# Point mutations in a minibinder against a hydroxyacylglutathione hydrolase C-terminal domain-containing protein

The target was a hydroxyacylglutathione hydrolase C-terminal domain-containing protein from Endopterygota, or possibly one domain of it, with the sequence: MLSFLNSHIPNCVIQGATAAFFKGDTLFIAGCGRFFEGTAEQMYSALVEKLGNLPENTRVFCGHEYTLQNLKFAKFVDKNNQDVLKKIEWAEGQRKKGLPTVPSTIGEEKMYNPFMRVTTSVIQNHAECTSPIEAMKTIRKEKDNFVPS

The starting design was an 89-residue minibinder: SYEEVHEVVNLLVEMIQNAEDLSDEEFEQYYQKMLELINEVGKDEDVLEIMKEYVEDLKEVAEPVSPLVAEIADQLIAEIDKKLAEINQ

Predicted structure:
């Protein structure tokens, strides 16, 4: 199943160098799932250390169409990020036509997904910390309470 | 319409994600639903071509995970190609 990573990423099927498929709520385009059975440390390891080190063209498929609501949160925490703004515009176009927003890629996720950007100063400044793990904990808690407009 | 494309993609992604847990009957149900969606597209060449592109991409990704899902994707591609051939006659 995880033939070349040898690591366990909960609810994720990774096959070869070309695709990652997510069961449950681990990763969504522009977001991540809730920490139901894990810690911020475990989620940091899964998203940043493991998924983030896959080849950039690795396609990301998730089972839910949450992309626009996730991008609204991404814009809230990373308001001047042009990749977030461009992805919003693209995703709005897709959804207006009825087309899906999957797949994304690991490379794009690293440009706009705040949970994969917790090592950047922009996200850490928003979270008022200098620890990527504390930033992830903070923004996950913020997203749990976030009401997109 | 493009909504049929979105629905087929969602069903294929579900099949890939859950391949180890689905029965043969459940796979057949997914396949029949996707055939219905292809038939609902009718002869809209632009929608059929876009659907084919997504299904081809998902077939490639499915092969190492589930040969059965990849085979279903092949059968969907064949049905789409049949409709495209009818349009070009």
């Amino acid at each position: 199943m995880l033939s070349f990573l040898n690591s366990h990423i909960p609810n994720c099927v990774i096959q070869g160098a070309t695709a990652a498929f997510f069961k449950g709520d681990t990763l969504f385009i522009a977001g991540c799932g809730r920490f139901f059975e894990g810690t911020a440390e475990q989620m940091y390891s899964a998203l940043v250390e493991k998924l983030g080190n896959l080849p950039e063209n690795t396609r990301v498929f998730c089972g839910h169409e949450y992309t626009l609501q996730n991008l609204k949160f991404a814009k809230f925490v990373d308001k001047n990020n042009q990749d977030v703004l461009k992805k919003i515009e693209w995703a709005e176009g897709q959804r207006k036509k009825g087309l899906p927003t999957v797949p994304s890629t690991i490379g794009e996720e690293k440009m706009y997904n705040p949970f994969m950007r917790v090592t950047t100063s922009v996200i850490q400044n928003h979270a008022e910390c200098t620890s990527p793990i504390e930033a992830m904990k903070t923004i996950r808690k913020e997203k749990d309470n976030f009401v997109p407009s | 319409s493009y909504e049929e494309v979105h629905e087929v993609v969602n069903l294929l992604v579900e099949m890939i994600q859950n391949a180890e847990d689905l029965s043969d009957e459940e796979f057949e149900q997914y396949y029949q639903k996707m055939l219905e969606l292809i038939n609902e597209v009718g002869k809209d060449e632009d929608v059929l071509e876009i659907m084919k592109e997504y299904v081809e991409d998902l077939k490639e990704v499915a092969e190492p995970v589930s040969p059965l899902v990849a085979e279903i994707a092949d059968q969907l591609i064949a049905e789409i190609d049949k409709k495209l051939a009818e349009i070009n006659q």

The site combined target strand residues, including F21, F22, R59 and F61, with loops carrying E65, L99 and P100 and a helix bearing Q94, R95 and K97. The binder faced it with its N-terminus and helices 1 and 3. All structures and binding effects described here were computed and would need experimental confirmation. Each mutant was built on, and compared with, the best design so far, termed the baseline.

## V13→I

Binder V13, in helix 1, rested against target F61. The V13→I change seemed to help predicted binding. Isoleucine kept that contact and also reached target V102, suggesting that its extra carbon filled hydrophobic space. The mutant became the baseline.

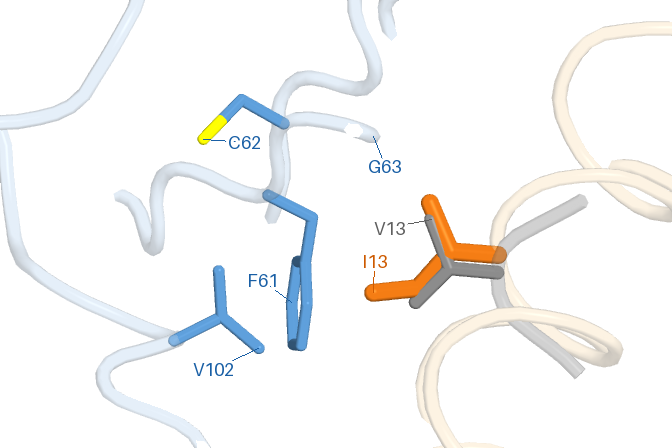
V13→I, with the old side chain in gray, the new one in orange and target F61, C62, G63 and V102 in blue. Throughout, dashed lines are the polar contacts of just the one model drawn; only those that persist from model to model count as bonds in the text.

## V61→A

Binder V61, in helix 3, touched target A19, F21 and F61. The prediction marked V61→A as probably a far better binder. Alanine still met both aromatic rings, and binder V65 gained target I14 and F21, although binder D21 lost its salt bridge to target K23. The smaller side chain may have let the helix settle more favorably. This mutation was also carried forward.

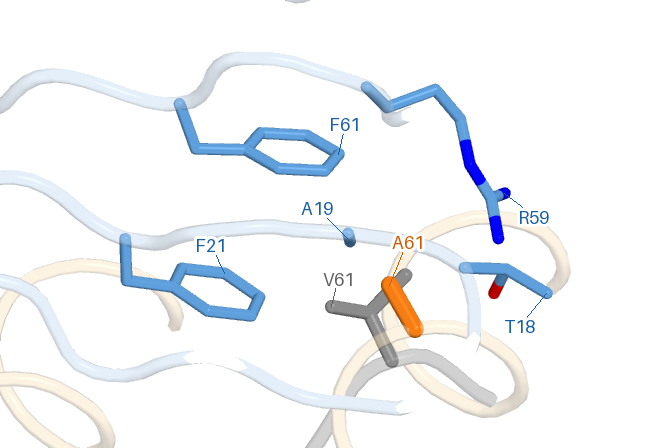
V61→A beside target A19, F21, R59 and F61.

## Q17→A

In helix 1, binder Q17 hydrogen-bonded to the backbone of target F22 and contacted target K23. Predicted affinity following Q17→A turned out much lower. Alanine still touched K23, but the hydrogen bonds at this position disappeared, as did the salt bridge from binder E60 to target R59. The glutamine amide probably anchored the helix to the target strand. Q17 was retained.

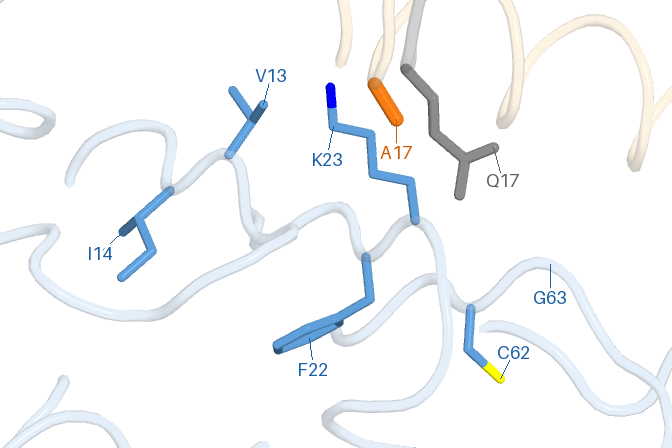
Q17→A with target I14, F22, K23 and C62.

## Y2→D

Binder Y2, in the N-terminal loop, lay against target K97 and L99. The Y2→D change seemed to hurt modelled binding severely and was discarded. Aspartate touched only L99 and formed no salt bridge with the lysine. A short, charged side chain apparently could not replace the ring's broad packing surface.

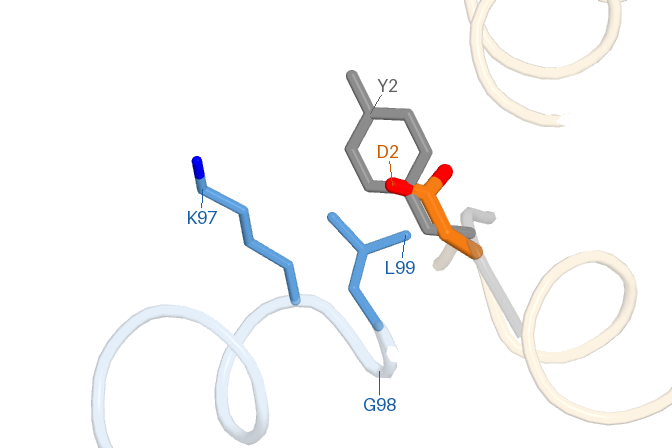
Y2→D next to target K97, G98 and L99.

## E60→L

Binder E60, in helix 3, formed a salt bridge with target R59. E60→L was computed to give a probably weaker binder. Leucine found no lasting contact with the target, so the charge pair appeared to have been lost without compensation. The baseline kept glutamate.

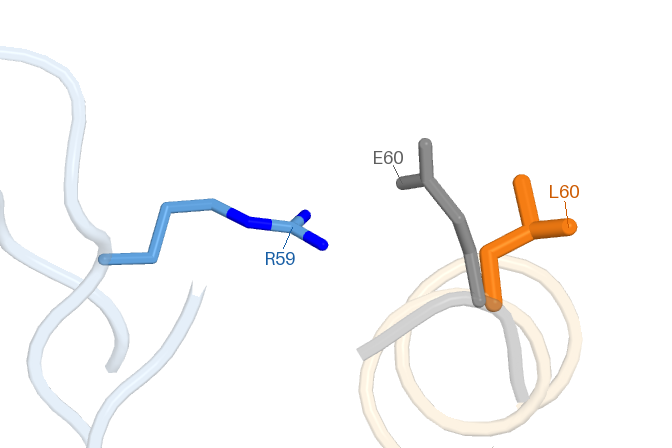
E60→L opposite target R59.

## N10→F

Binder N10, in helix 1, made no consistent contact with the target. Computed affinity following N10→F turned out higher. Phenylalanine lay across target G63, H64, E65 and V102, and binder Y54 picked up target L99. The ring probably helped by covering loop surface that asparagine had left unused. N10→F joined V13→I and V61→A in the baseline.

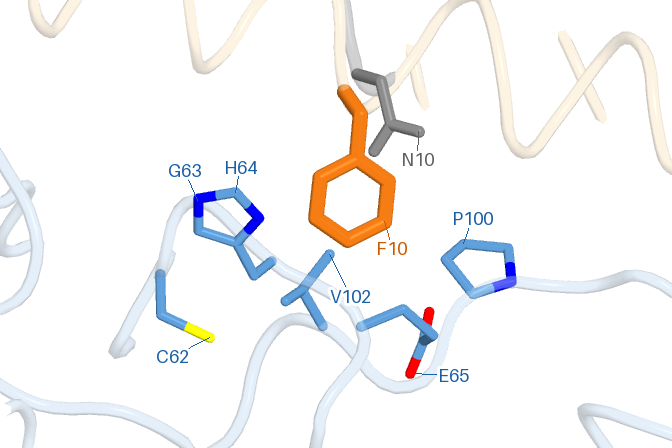
N10→F among target G63, H64, E65 and V102.

## Y2→W

In this baseline, binder Y2 touched target K97 and L99 and shared a backbone-to-backbone hydrogen bond with K97. The Y2→W change seemed to do great harm to predicted binding. Tryptophan kept both packing partners, but the hydrogen bond was lost, along with the contact between binder E3 and target G98. The larger ring may have displaced the N-terminus, and the mutation was dropped.

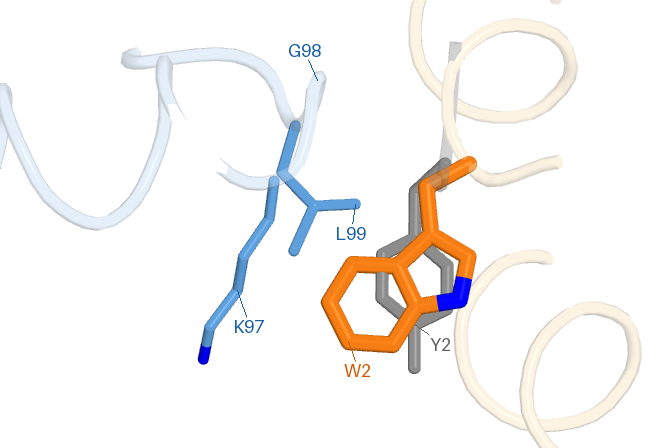
Y2→W alongside target K97, G98 and L99.

## Y54→L

Binder Y54, in helix 3, hydrogen-bonded to target Q94 and leaned on target L99 and P100. Modelling classed Y54→L as probably a far poorer binder. Leucine retained only P100, and the binder's N-terminus lost its bond to target K97 and its contact with G98. Hydrophobicity alone apparently could not substitute for tyrosine's reach and hydroxyl group. The baseline stood.

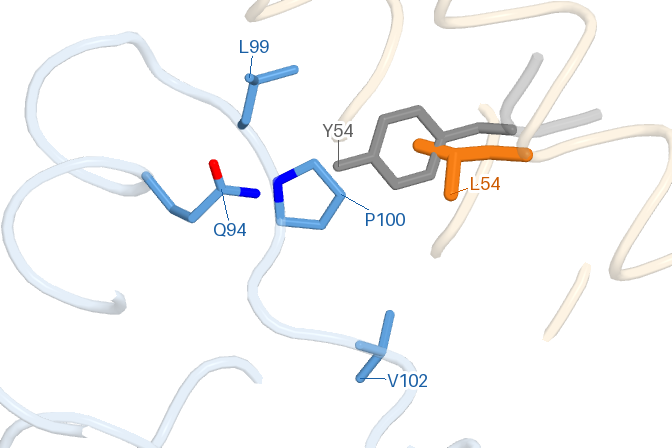
Y54→L with target Q94, L99, P100 and V102.

## Y54→E

The same binder tyrosine, spanning target Q94, L99 and P100, was next replaced by glutamate. Affinity following Y54→E was predicted to be much lower. Glutamate lost all three partners and only grazed target V102. Although able to accept hydrogen bonds, a carboxylate was probably ill suited to this largely nonpolar patch. Y54 stayed.

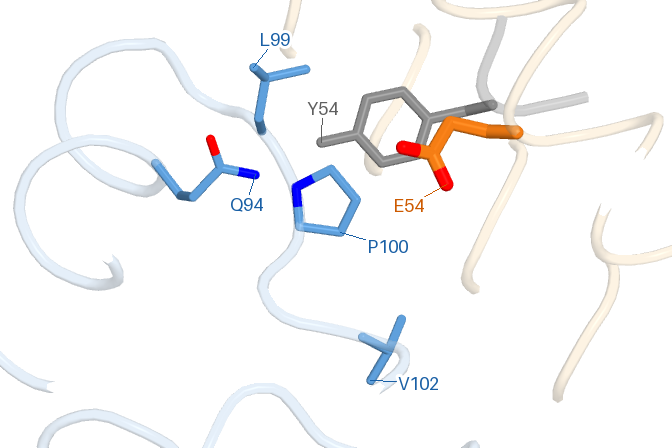
Y54→E near target Q94, L99, P100 and V102.

## F10→L

Binder F10 covered target G63, H64, E65 and V102. The F10→L change seemed to weaken computed binding. Leucine merely brushed target C62, G63 and H64, and a new salt bridge from binder E3 to target R95 did not make up the difference. The loop appeared to favor a broad, flat ring, and phenylalanine was kept.

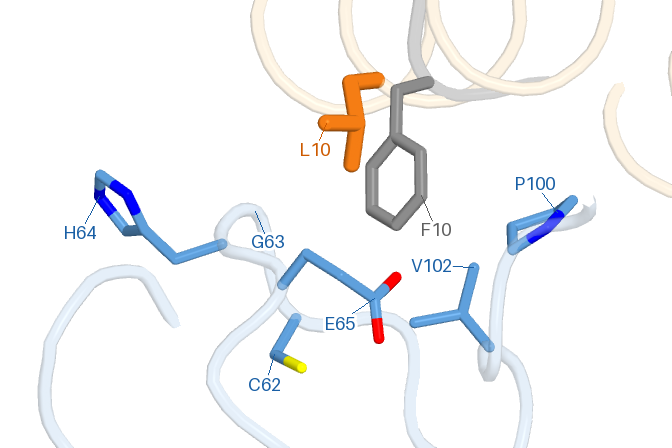
F10→L beside target C62, G63, H64, E65 and V102.

## L58→E

Binder L58, in helix 3, sat against target F21 and F61. L58→E was predicted to yield what was probably a far worse binder, and was rejected. The mutant could not be placed reliably on the target, so its contacts were unknown. Burying a charge against two phenylalanines would plausibly be costly.

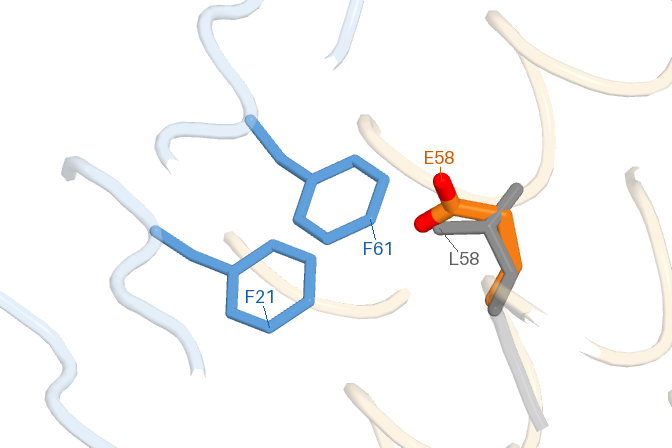
L58→E, laid onto the baseline's pose, with target F21 and F61.

## H6→L

In helix 1, binder H6 hydrogen-bonded to target E65 and packed against both it and target P100. Modelled affinity following H6→L turned out lower. Leucine touched both residues and added target R95, but could not form the hydrogen bond, while binder I13 lost target V102. A polar partner for the glutamate probably mattered more than the added packing. Histidine remained.

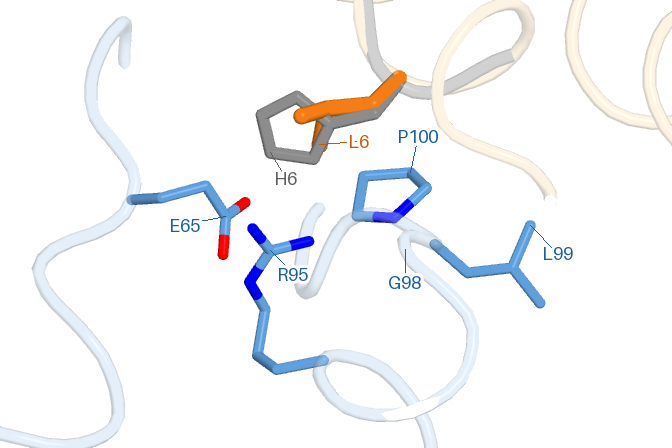
H6→L among target E65, R95, L99 and P100.

## A61→K

Binder A61 was tucked against target F21 and F61. The A61→K change seemed to hurt predicted binding and was not adopted. Lysine kept F61, lost F21 and brought a positive charge close to target R59, whose salt bridge with binder E60 disappeared. Both repulsion and added bulk may have contributed.

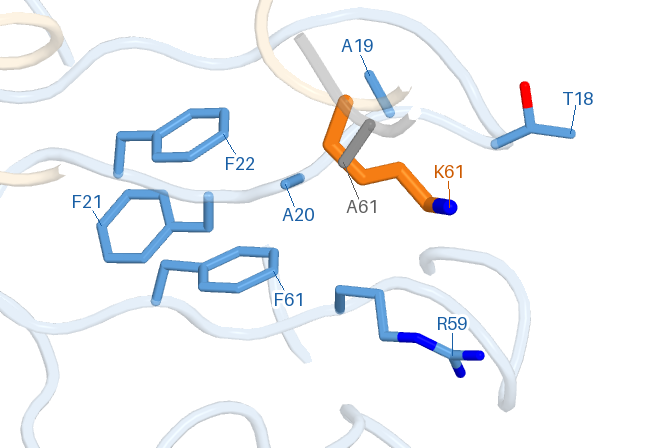
A61→K with target A19, F21, R59 and F61.

## Y2→K

Binder Y2, with its backbone bond to target K97 and packing against K97 and L99, was then changed to lysine. The computation marked Y2→K as probably a worse binder. Lysine preserved the bond and the L99 contact but no longer packed against K97, and binder I16 and L58 both lost target F21. Tyrosine, which was retained, seemed to fit this loop better than any of the three replacements.

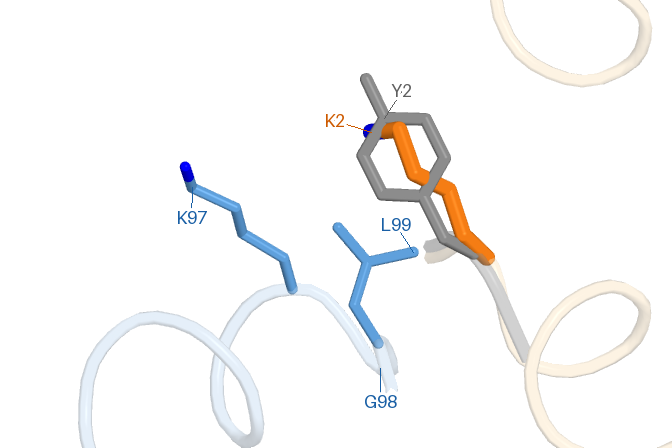
Y2→K near target K97, G98 and L99.

## A62→F

Binder A62, in helix 3, made only glancing contact with target F21. Expected affinity following A62→F turned out lower. Phenylalanine did pack against F21, but binder D57 lost its salt bridge to target R59, binder I13 lost target V102, and binder V65 moved from target I14 to Q15. Accommodating the ring may have shifted the binder. The baseline was unchanged.

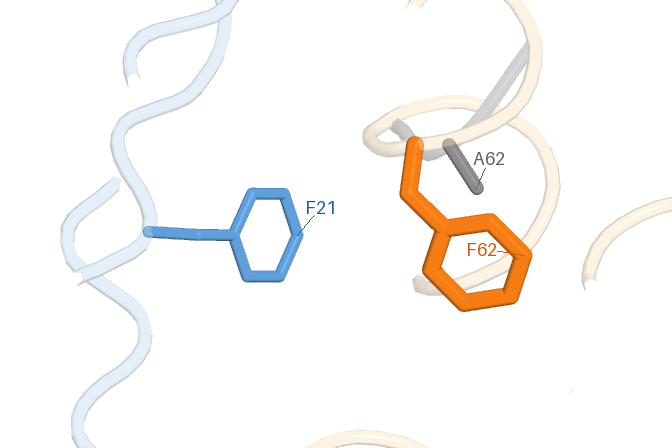
A62→F opposite target F21.

## L58→W

Binder L58, the partner of target F21 and F61, was enlarged to tryptophan. The L58→W change seemed to reduce modelled binding and was set aside. Tryptophan touched the same two rings, and only the contact between binder V65 and target I14 was lost. Crowding was possible, but the contacts did not clearly explain the result.

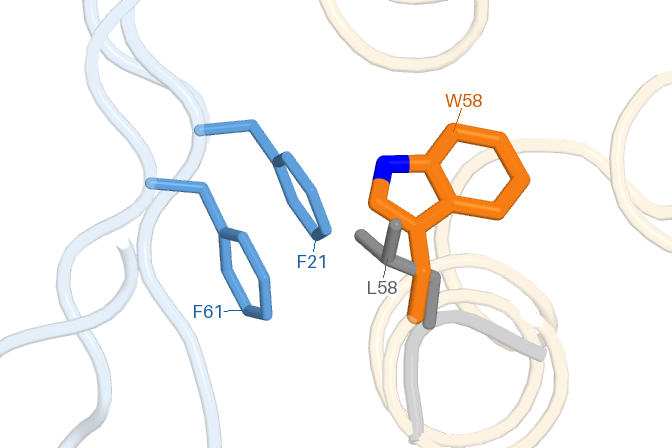
L58→W beside target F21 and F61.

## A61→Y

Binder A61, lying against target F21 and F61, was replaced by tyrosine. Predicted affinity following A61→Y turned out lower. Tyrosine added target A19 and R59 to those contacts, but binder E60 lost its salt bridge to R59 and binder Y54 lost target Q94 and L99. As with valine and lysine, extra bulk here probably impaired the seating of helix 3. Alanine was kept.

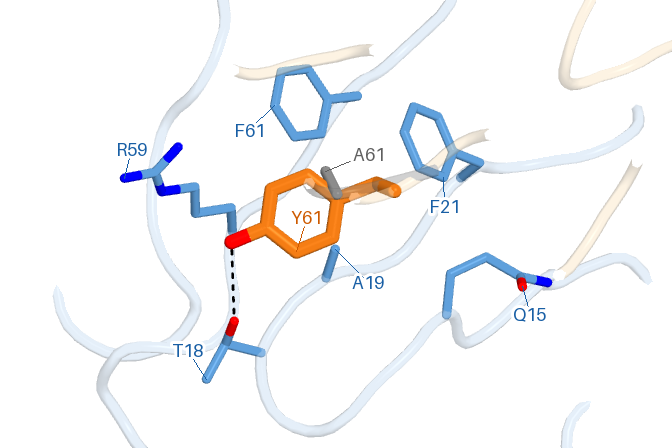
A61→Y among target A19, F21, R59 and F61.

## V13→I, V61→A and N10→F together

The best design carried these three mutations. It was predicted to bind far better than the starting design, with a confidently modelled interface, and had the sequence: SYEEVHEVVFLLIEMIQNAEDLSDEEFEQYYQKMLELINEVGKDEDVLEIMKEYVEDLKEAAEPVSPLVAEIADQLIAEIDKKLAEINQ

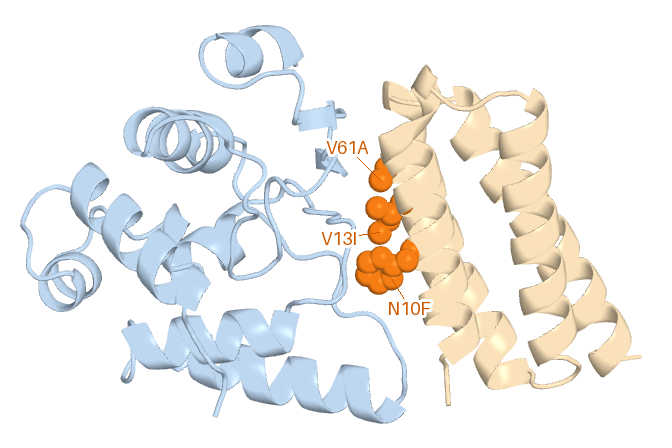
The final complex, with the target in pale blue, the binder in pale orange and the side chains changed by V13→I, V61→A and N10→F as orange spheres.

The predictions favored a hydrophobic center over target F21 and F61, built from medium-sized aliphatic side chains at binder I13, I16 and L58 and a small one at A61, with binder V65 alongside. They also favored three aromatic binder residues: F10 over the target's G63–E65 loop, Y2 against target K97 and L99, and Y54 on target L99 and P100, a patch shared with binder V5 and V9. The preferred polar links were hydrogen bonds from binder H6, Q17 and Y54 to target E65, the F22 backbone and Q94, respectively, and salt bridges from binder D57 and E60 to target R59.

The predictions disfavored charged side chains at binder positions 2, 54, 58 and 61, added bulk at 2, 58, 61 and 62, leucine in place of the rings at 10 and 54, and nonpolar replacements for H6, Q17 or E60. Touching more of the target was not enough: the favored design added packing while keeping these hydrogen bonds and the charge pairs with target R59 intact.